# Editing a minibinder against a Pam3 gp18 domain-containing protein

The target was the cyanophage baseplate Pam3 plug gp18 domain-containing protein from Parablautia intestinalis, or possibly one domain of it.

Target sequence: MEYIQVPDMNDSFSRVILCQKEYLIRFLYNGEHDYWSFGVYDTGKNILLQHRKIVPVAPLTHFDVSVHIPQGIFGCFTNLKHVGRKDFANGNVEFAFIPWEDLEVWRKENEIIR

Starting binder sequence: GKVELDIAGDGELLEFEVSPDMEDEDDLRSVAEIEVHIYLNRKREEGELELLSDEDIRRIFENAVRLIRNAVEELRQ

Here is the predicted structure of the unmutated complex.
Amino acid sequence: MEYIQVPDMNDSFSRVILCQKEYLIRFLYNGEHDYWSFGVYDTGKNILLQHRKIVPVAPLTHFDVSVHIPQGIFGCFTNLKHVGRKDFANGNVEFAFIPWEDLEVWRKENEIIR
Amino acid sequence: GKVELDIAGDGELLEFEVSPDMEDEDDLRSVAEIEVHIYLNRKREEGELELLSDEDIRRIFENAVRLIRNAVEELRQ
Repeated sequence: MEYIQVPDMNDSFSRVILCQKEYLIRFLYNGEHDYWSFGVYDTGKNILLQHRKIVPVAPLTHFDVSVHIPQGIFGCFTNLKHVGRKDFANGNVEFAFIPWEDLEVWRKENEIIR
Repeated sequence: GKVELDIAGDGELLEFEVSPDMEDEDDLRSVAEIEVHIYLNRKREEGELELLSDEDIRRIFENAVRLIRNAVEELRQ
């Protein structure tokens, strides 16, 4: 599991290395409706995964798989029912990537917790 | 309880924990997505990932949702 920091900004691009490849993750906060979203881009800022609302679930994607996306799932982890503007900055919420090789073990551990 | 599902119809069995309290369709679809990703990783490890098209993967996902839903309903009886 790889934890990704969400900048304390309404709109940001974060450079990450996932599965030995470089990507950009854009985090957007919608002030009118009080939610975060993310999208995944290549290093040329071409979108690879369309923006999805960040809610406290895994996977965050609705099966939007292609050969150009990271080989794993994105998840948001918290005991909160809603992810607000300051919840990443305050450490109340975590954003993570689970690569395919870790996924079967992660699923077993979360079956116990759930 | 634990069940084994052949989501691709190719004899590859995936182990899944089924609970009778899985009522929401979005929950079922999220679990199905995880199982498809596990299946895809096994195909990558076998060197067979490139044999699957996006259409094949979508078909496998839809079949996984159906199989998981049936298993949950069987537990509720």

All structures and changes in binding described here were predicted by computation, and none was measured.

## The binder's helices and the target's Phe63 loop

The first variant changed the binder's Glu33 to Leu and was predicted to bind far worse than the starting design. Glu33, in the first helix, had rested against the target's Pro59 and Phe63 while hydrogen bonding to Thr61 and the backbone of Phe63. With leucine, the binder could not be placed reliably on the target. Leucine offers a nonpolar surface but no side-chain hydrogen bonds, which may be why it suited this loop poorly. The starting design remained the incumbent, the best design so far.

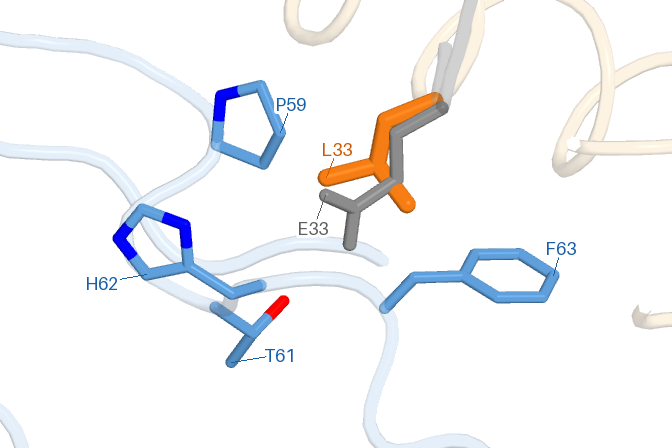
Glu33 to Leu is overlaid on the earlier pose near the target's Pro59, Thr61, His62 and Phe63, with the old side chain gray, the new one orange and target residues blue. Dashes in these pictures mark polar contacts in a single prediction; the text follows the consensus of the predictions, so the two can differ.

Changing the same Glu33 to Pro was also expected to reduce affinity sharply, and it too left no dependable model of the complex. Proline removes the carboxylate and lacks the backbone NH that normally helps hold a helix together. Both replacements were set aside, and the pair suggested that this site favored a flexible side chain with a polar tip.

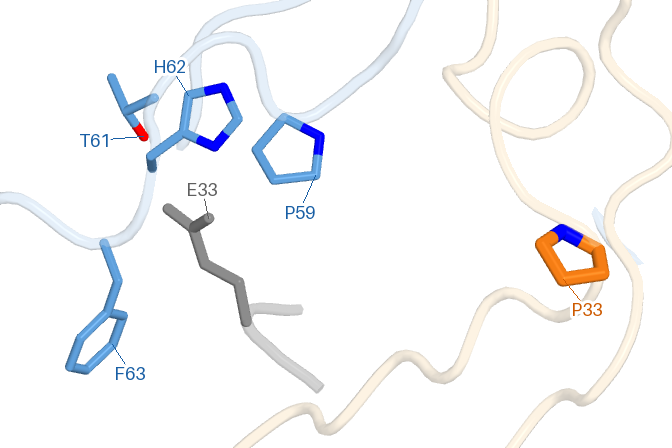
Glu33 to Pro is superimposed on the earlier pose beside the target's Pro59, Thr61, His62 and Phe63.

Phe61 to Ser, in the binder's second helix, was computed to be about neutral. The phenylalanine had touched the target's Phe63, and the much smaller serine still did. The binder's Ile57 lost its contact with that ring, while Glu33 settled against the target's Thr61 and Arg44 against its Gln71. An aromatic ring at position 61 therefore seemed dispensable, but with nothing gained overall, the incumbent kept Phe61.

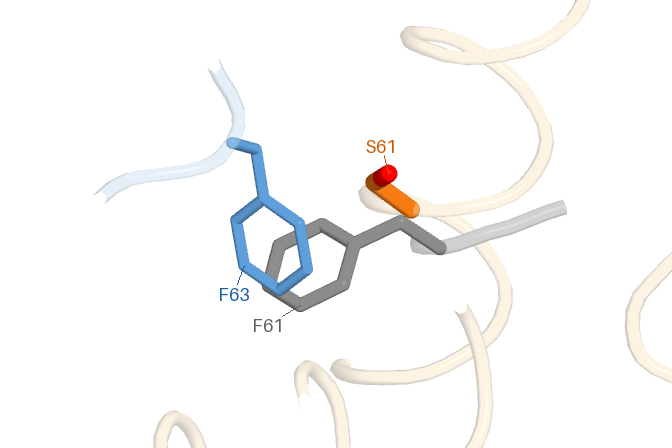
Phe61 to Ser is shown next to the target's Phe63.

## The first helix and the surroundings of the target's Trp100

Asp26 to Glu, near the start of the binder's first helix, was expected to enhance affinity. Neither residue made lasting contact with the target, so the interface did not explain the result. Glutamate carries the same charge as aspartate and is generally more at home in a helix, which makes a steadier fold one possible reason. This variant became the incumbent, and Glu26 was carried forward.

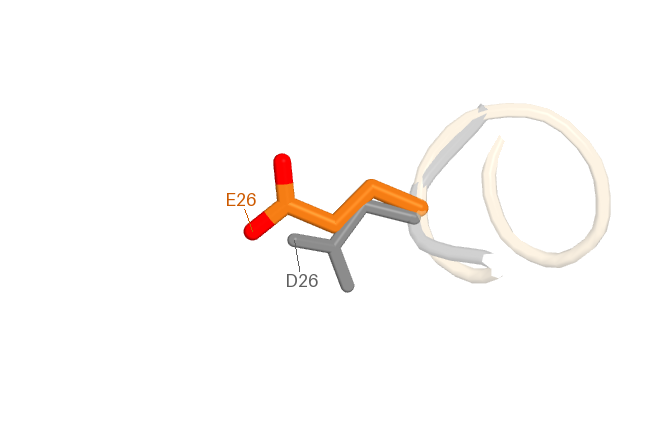
Asp26 to Glu is shown with no target residue near enough to draw.

With the binder's Leu40 changed to Met, the design was predicted to bind much worse. Leu40, farther along the first helix, had lain against the target's Trp100, whereas the methionine variant yielded no trustworthy bound arrangement. Both side chains are hydrophobic, but methionine is unbranched and more flexible. The compact shape of leucine may have mattered beside the indole ring, and the incumbent retained it.

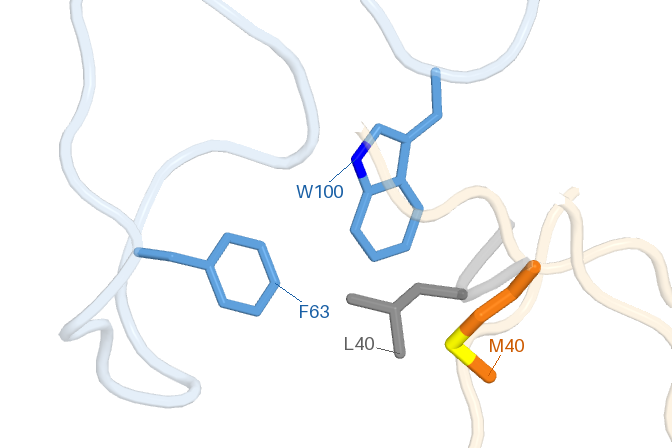
Leu40 to Met is laid over the earlier pose with the target's Phe63 and Trp100.

Leu49 to His, in the loop between the binder's helices, was computed to be strongly unfavorable. Leu49 had also leaned on the target's Trp100, and with histidine the docking became uncertain. A flat, polar imidazole was plausibly a poor substitute for leucine's shape and nonpolar surface. The edit was dropped.

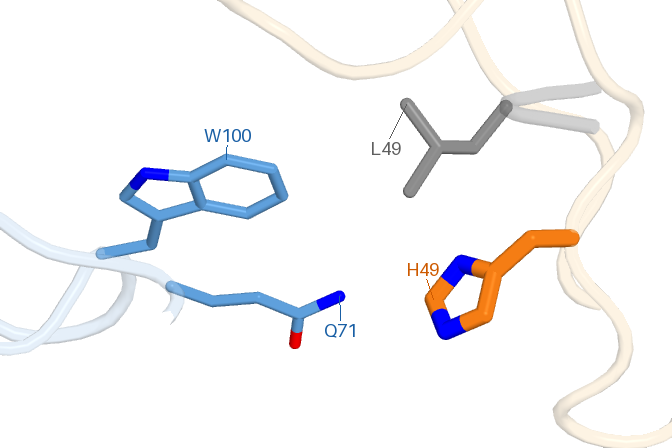
Leu49 to His is placed on the earlier pose near the target's Gln71 and Trp100.

The binder's Phe61 to Leu was expected to hurt a great deal. In place of the second helix's contact with the target's Phe63, there was no reliable complex to inspect. Loss of the aromatic ring or of bulk could not by itself account for this, since serine had been tolerated here, albeit before Glu26 was introduced. The contacts left the difference unexplained, and Phe61 stayed.

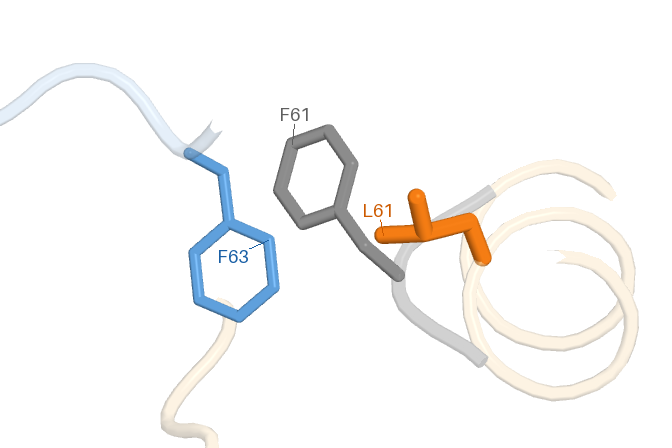
Leu in place of the binder's Phe61 is overlaid on the earlier pose beside the target's Phe63.

Changing His37 to Lys, in the middle of the binder's first helix, was expected to help. Histidine had nestled among the target's Phe63, Ile73, Trp100 and Leu103 and had hydrogen bonded to Trp100. Lysine gave up that bond and the contacts with Ile73 and Leu103, but it stayed against both aromatic rings and formed a hydrogen bond to the backbone of the target's Gly72. The binder's Ser30 also came to touch the target's Pro59, and Asn41 its Glu101.

Lysine probably suited the site because its hydrocarbon stem can lie along rings while its amino group reaches a backbone carbonyl. The variant, with Glu26 and Lys37, became the incumbent.

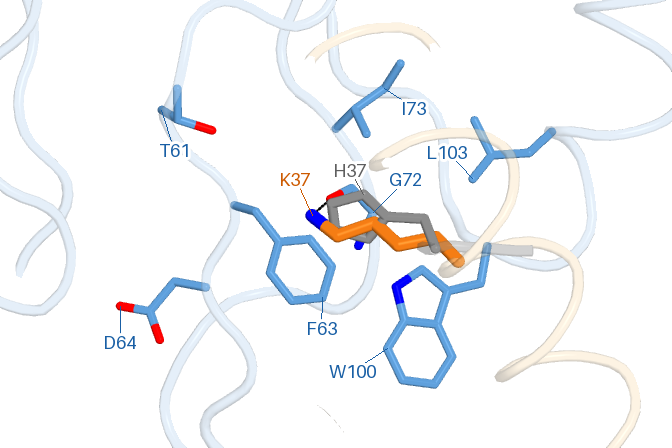
His37 to Lys is shown among the target's Thr61, Phe63, Asp64, Gly72, Ile73, Trp100 and Leu103.

## The binder's loops and outlying helix positions

Asn70 to Glu, late in the binder's second helix, left predicted binding essentially unchanged. Neither side chain engaged the target consistently, so the added negative charge had no evident partner there. Elsewhere, the hydrogen bond from the binder's Arg44 to the target's Gln71 disappeared without apparent cost. The edit was not kept.

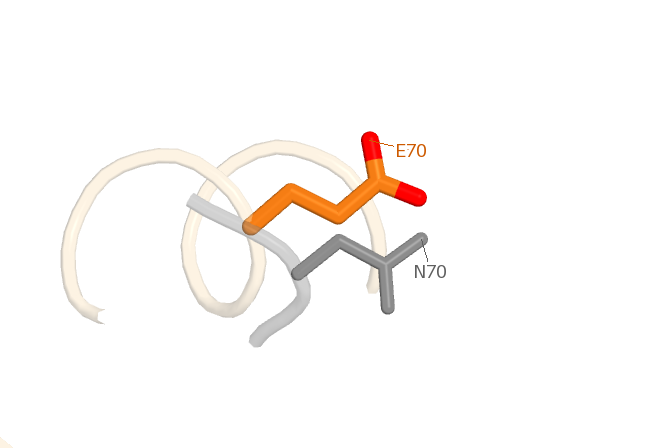
Asn70 to Glu appears without target residues, as none lies close enough.

A variant with the binder's Leu49 changed to Arg was predicted to bind far worse than the incumbent. Leucine's contact with the target's Trp100 gave way to a complex that could not be modelled with confidence. Arginine can stack on tryptophan in other settings, but here its length and charge seemed to fit no better than histidine's ring had. Leu49 was retained.

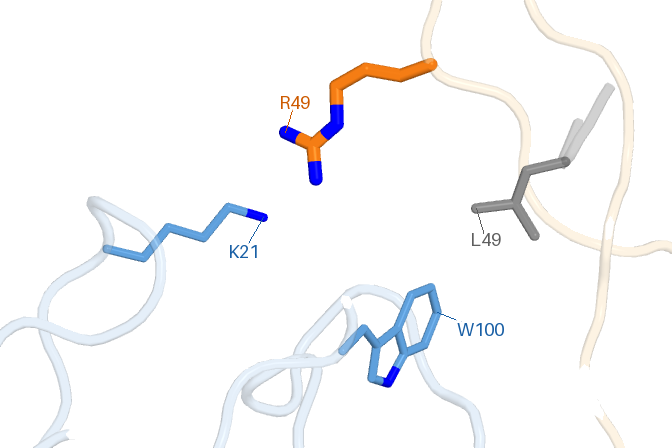
Leu49 to Arg is superimposed on the earlier pose with the target's Lys21 and Trp100.

Glu23 to Asp was expected to make little difference. This position lay in the loop leading into the binder's first helix and had no persistent contact with the target in either form. Shortening the side chain while keeping its charge apparently disturbed nothing important, and the incumbent stood.

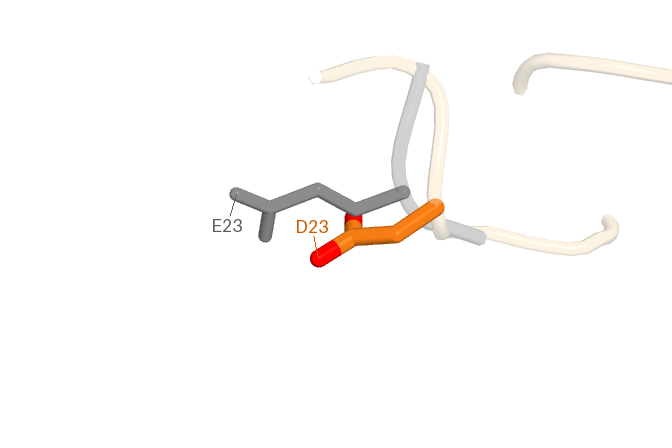
Glu23 to Asp is shown with no target residue within drawing range.

For the binder's Asp27 to Glu, the computed effect was again roughly neutral. Neither residue at this first-helix position held a contact with the target, although the binder's Arg44 once more lost its hydrogen bond to the target's Gln71. The same substitution had been favorable next door at position 26, so glutamate's helix preference was no general recipe. Asp27 stayed.

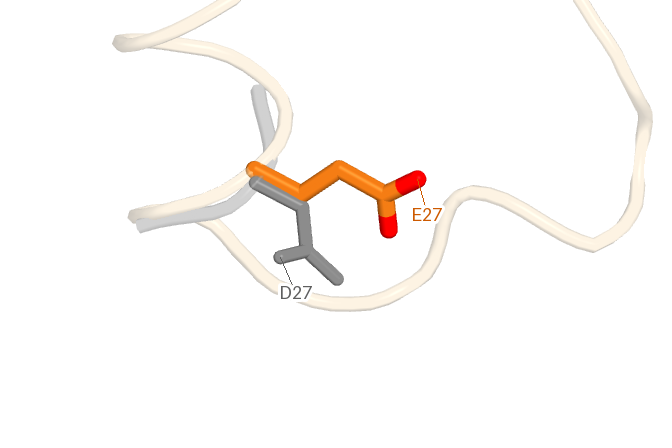
Asp27 to Glu is pictured without any target residue, none being nearby.

## Nonpolar side chains facing the target's Trp100 to Arg107 stretch

Ile34 to Trp, in the binder's first helix, was expected to reduce affinity. Isoleucine had sat against the target's Pro59 and Trp106. Tryptophan kept those partners and reached the target's Ile73, Ile98, Leu103 and Arg107 as well, while the binder's Lys37 picked up a contact with Ile73. However, the backbone hydrogen bond between the binder's Glu15 and the target's Arg107 was lost.

The large indole may have nudged the neighboring parts of the interface out of their preferred fit. Touching more of the target did not make a better design, and Ile34 remained.

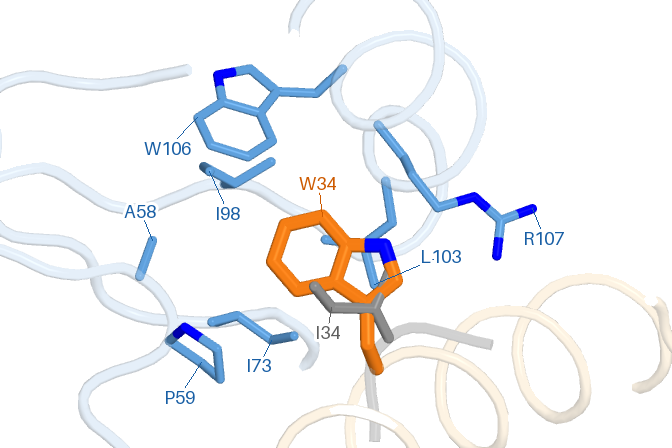
Ile34 to Trp is shown amid the target's Ala58, Pro59, Ile73, Ile98, Leu103, Trp106 and Arg107.

One helical turn along, the binder's Ile38 to Asn was computed to be highly unfavorable. Isoleucine had fitted against Leu103, Glu104 and Arg107 on the target's helical face, and the asparagine variant had no credible docked position. Even charged residues have nonpolar stems, and an amide would probably cover these and Leu103 poorly. Asparagine is also a weaker helix former. The incumbent kept Ile38.

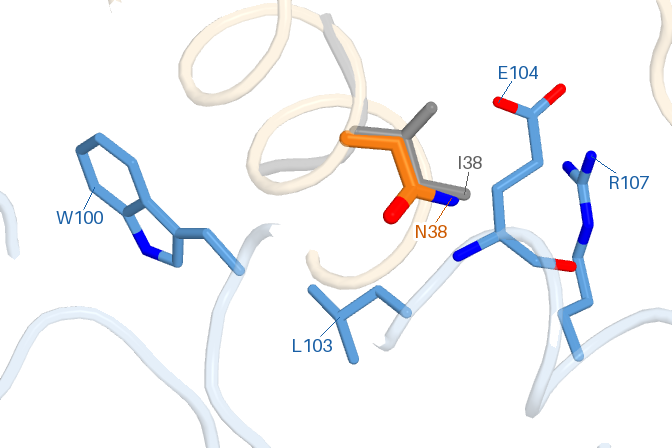
Ile38 to Asn is laid over the earlier pose near the target's Trp100, Leu103, Glu104 and Arg107.

Leu49 to Ile, back in the binder's interhelical loop, was predicted to bind much worse. As with histidine and arginine, a design in which leucine met the target's Trp100 became one with no dependable placement. Isoleucine matches leucine in size and is similarly hydrophobic, but it branches closer to the backbone. Taken together, the three replacements pointed to a need for leucine's particular shape, whether to meet the ring or to hold the loop. Leu49 stayed in place.

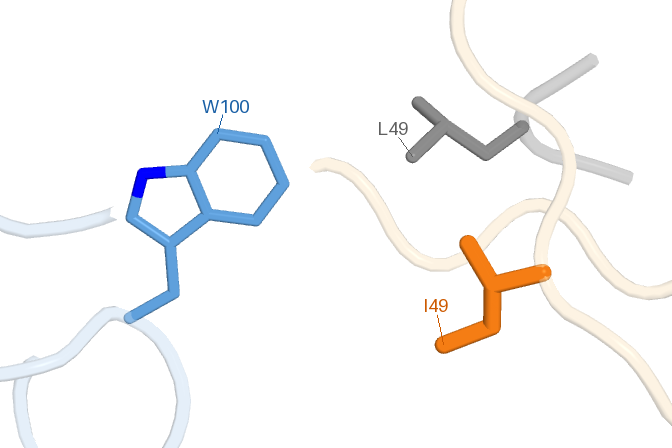
Leu49 to Ile is overlaid on the earlier pose beside the target's Trp100.

## The binder's second strand and second helix

Leu13 to Ile, in the loop just before the binder's second strand, was computed to be favorable. Neither residue maintained contact with the target. Along the strand, however, the binder's Phe16 gained a contact with the target's Arg107, and Glu17 with its Glu111, while the binder's Arg44 lost its hydrogen bond to the target's Gln71.

Isoleucine favors extended backbone conformations and may have helped seat the strand against the target. The variant became the incumbent, adding Ile13 to Glu26 and Lys37.

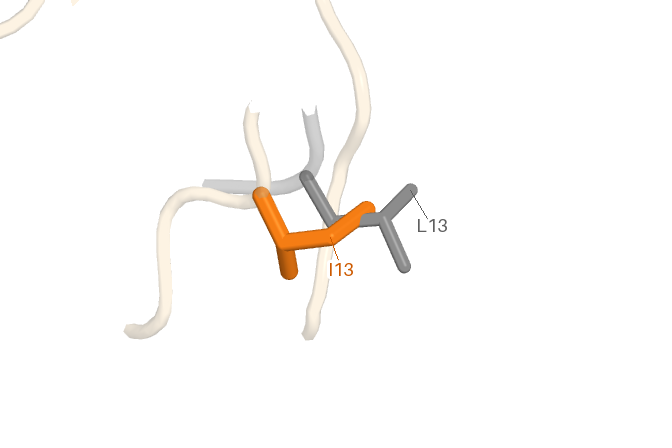
Leu13 to Ile is shown with no target residue close enough to include.

Arg58 to Val, in the binder's second helix, was expected to hurt considerably. In the incumbent, arginine touched the target's Val65, whereas the short valine made no stable contact. The binder's Phe16 and Glu17 lost their recently gained contacts, and Glu33 shifted from the target's Pro59 to Thr61. New contacts from the binder's Ile34 to the target's Leu103 and Arg107 did not compensate. Arginine's reach, and perhaps its greater helix preference, may have helped keep the binder aligned. The edit was discarded.

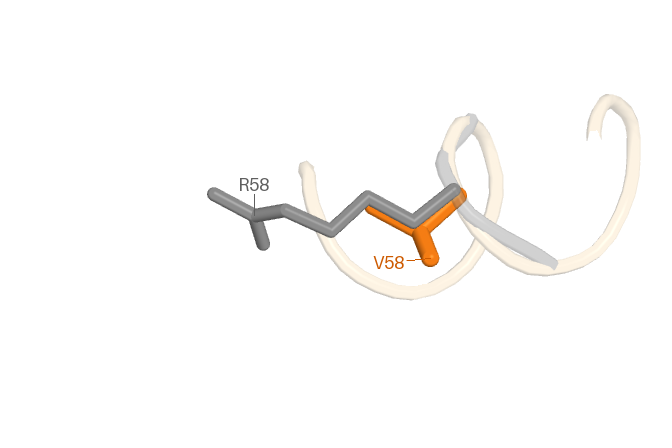
Arg58 to Val is shown with the old binder laid onto the new pose and no target residue near enough to draw.

## The interface as a whole

The best design overall carried Leu13 to Ile, Asp26 to Glu and His37 to Lys. It was predicted to bind far better than the starting design, and its interface was modelled with confidence.

Final binder sequence: GKVELDIAGDGEILEFEVSPDMEDEEDLRSVAEIEVKIYLNRKREEGELELLSDEDIRRIFENAVRLIRNAVEELRQ

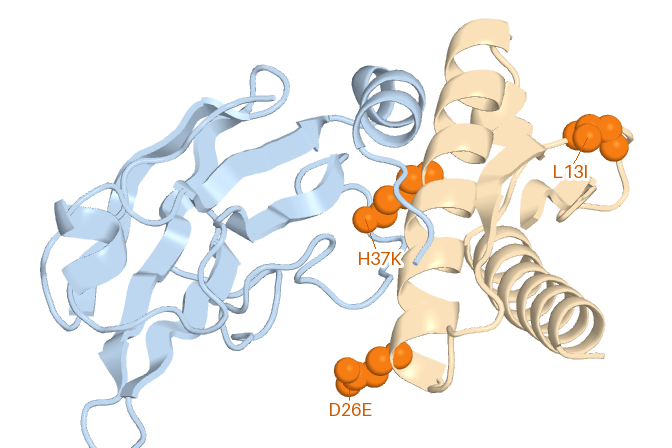
The final complex is shown with the target pale blue, the binder pale orange and the side chains that differ from the start as orange spheres.

The predictions favored a binder whose first helix carried the interface with well-fitted nonpolar side chains. The target's Trp100 was best served by leucines at binder positions 40 and 49, its Leu103 region by Ile38, and its Pro59 and Trp106 by Ile34. Lysine was preferred to histidine at position 37, where it lay against the target's Phe63 and Trp100 and reached the backbone of Gly72. Glutamate was preferred at position 33, although its original hydrogen bonds were no longer evident in the final model.

Around this center, the binder's Glu35, Arg42 and Arg44 formed modelled salt bridges with the target's Arg107, Glu104 and Glu101, respectively, though these positions were never edited. The binder's Glu15 and Glu17 made backbone hydrogen bonds to the target's Arg107 and Glu111. On the second helix, the predictions favored the long Arg58 beside the target's Val65, and accepted phenylalanine or serine, but not leucine, at position 61. Ile13 and Glu26 seemed to help indirectly.

The predictions weighed against extra bulk at binder position 34, a polar amide at 38, leucine or proline at 33, and valine at 58. Beside the target's Trp100, they disfavored even such close relatives of leucine as methionine at 40 and isoleucine at 49.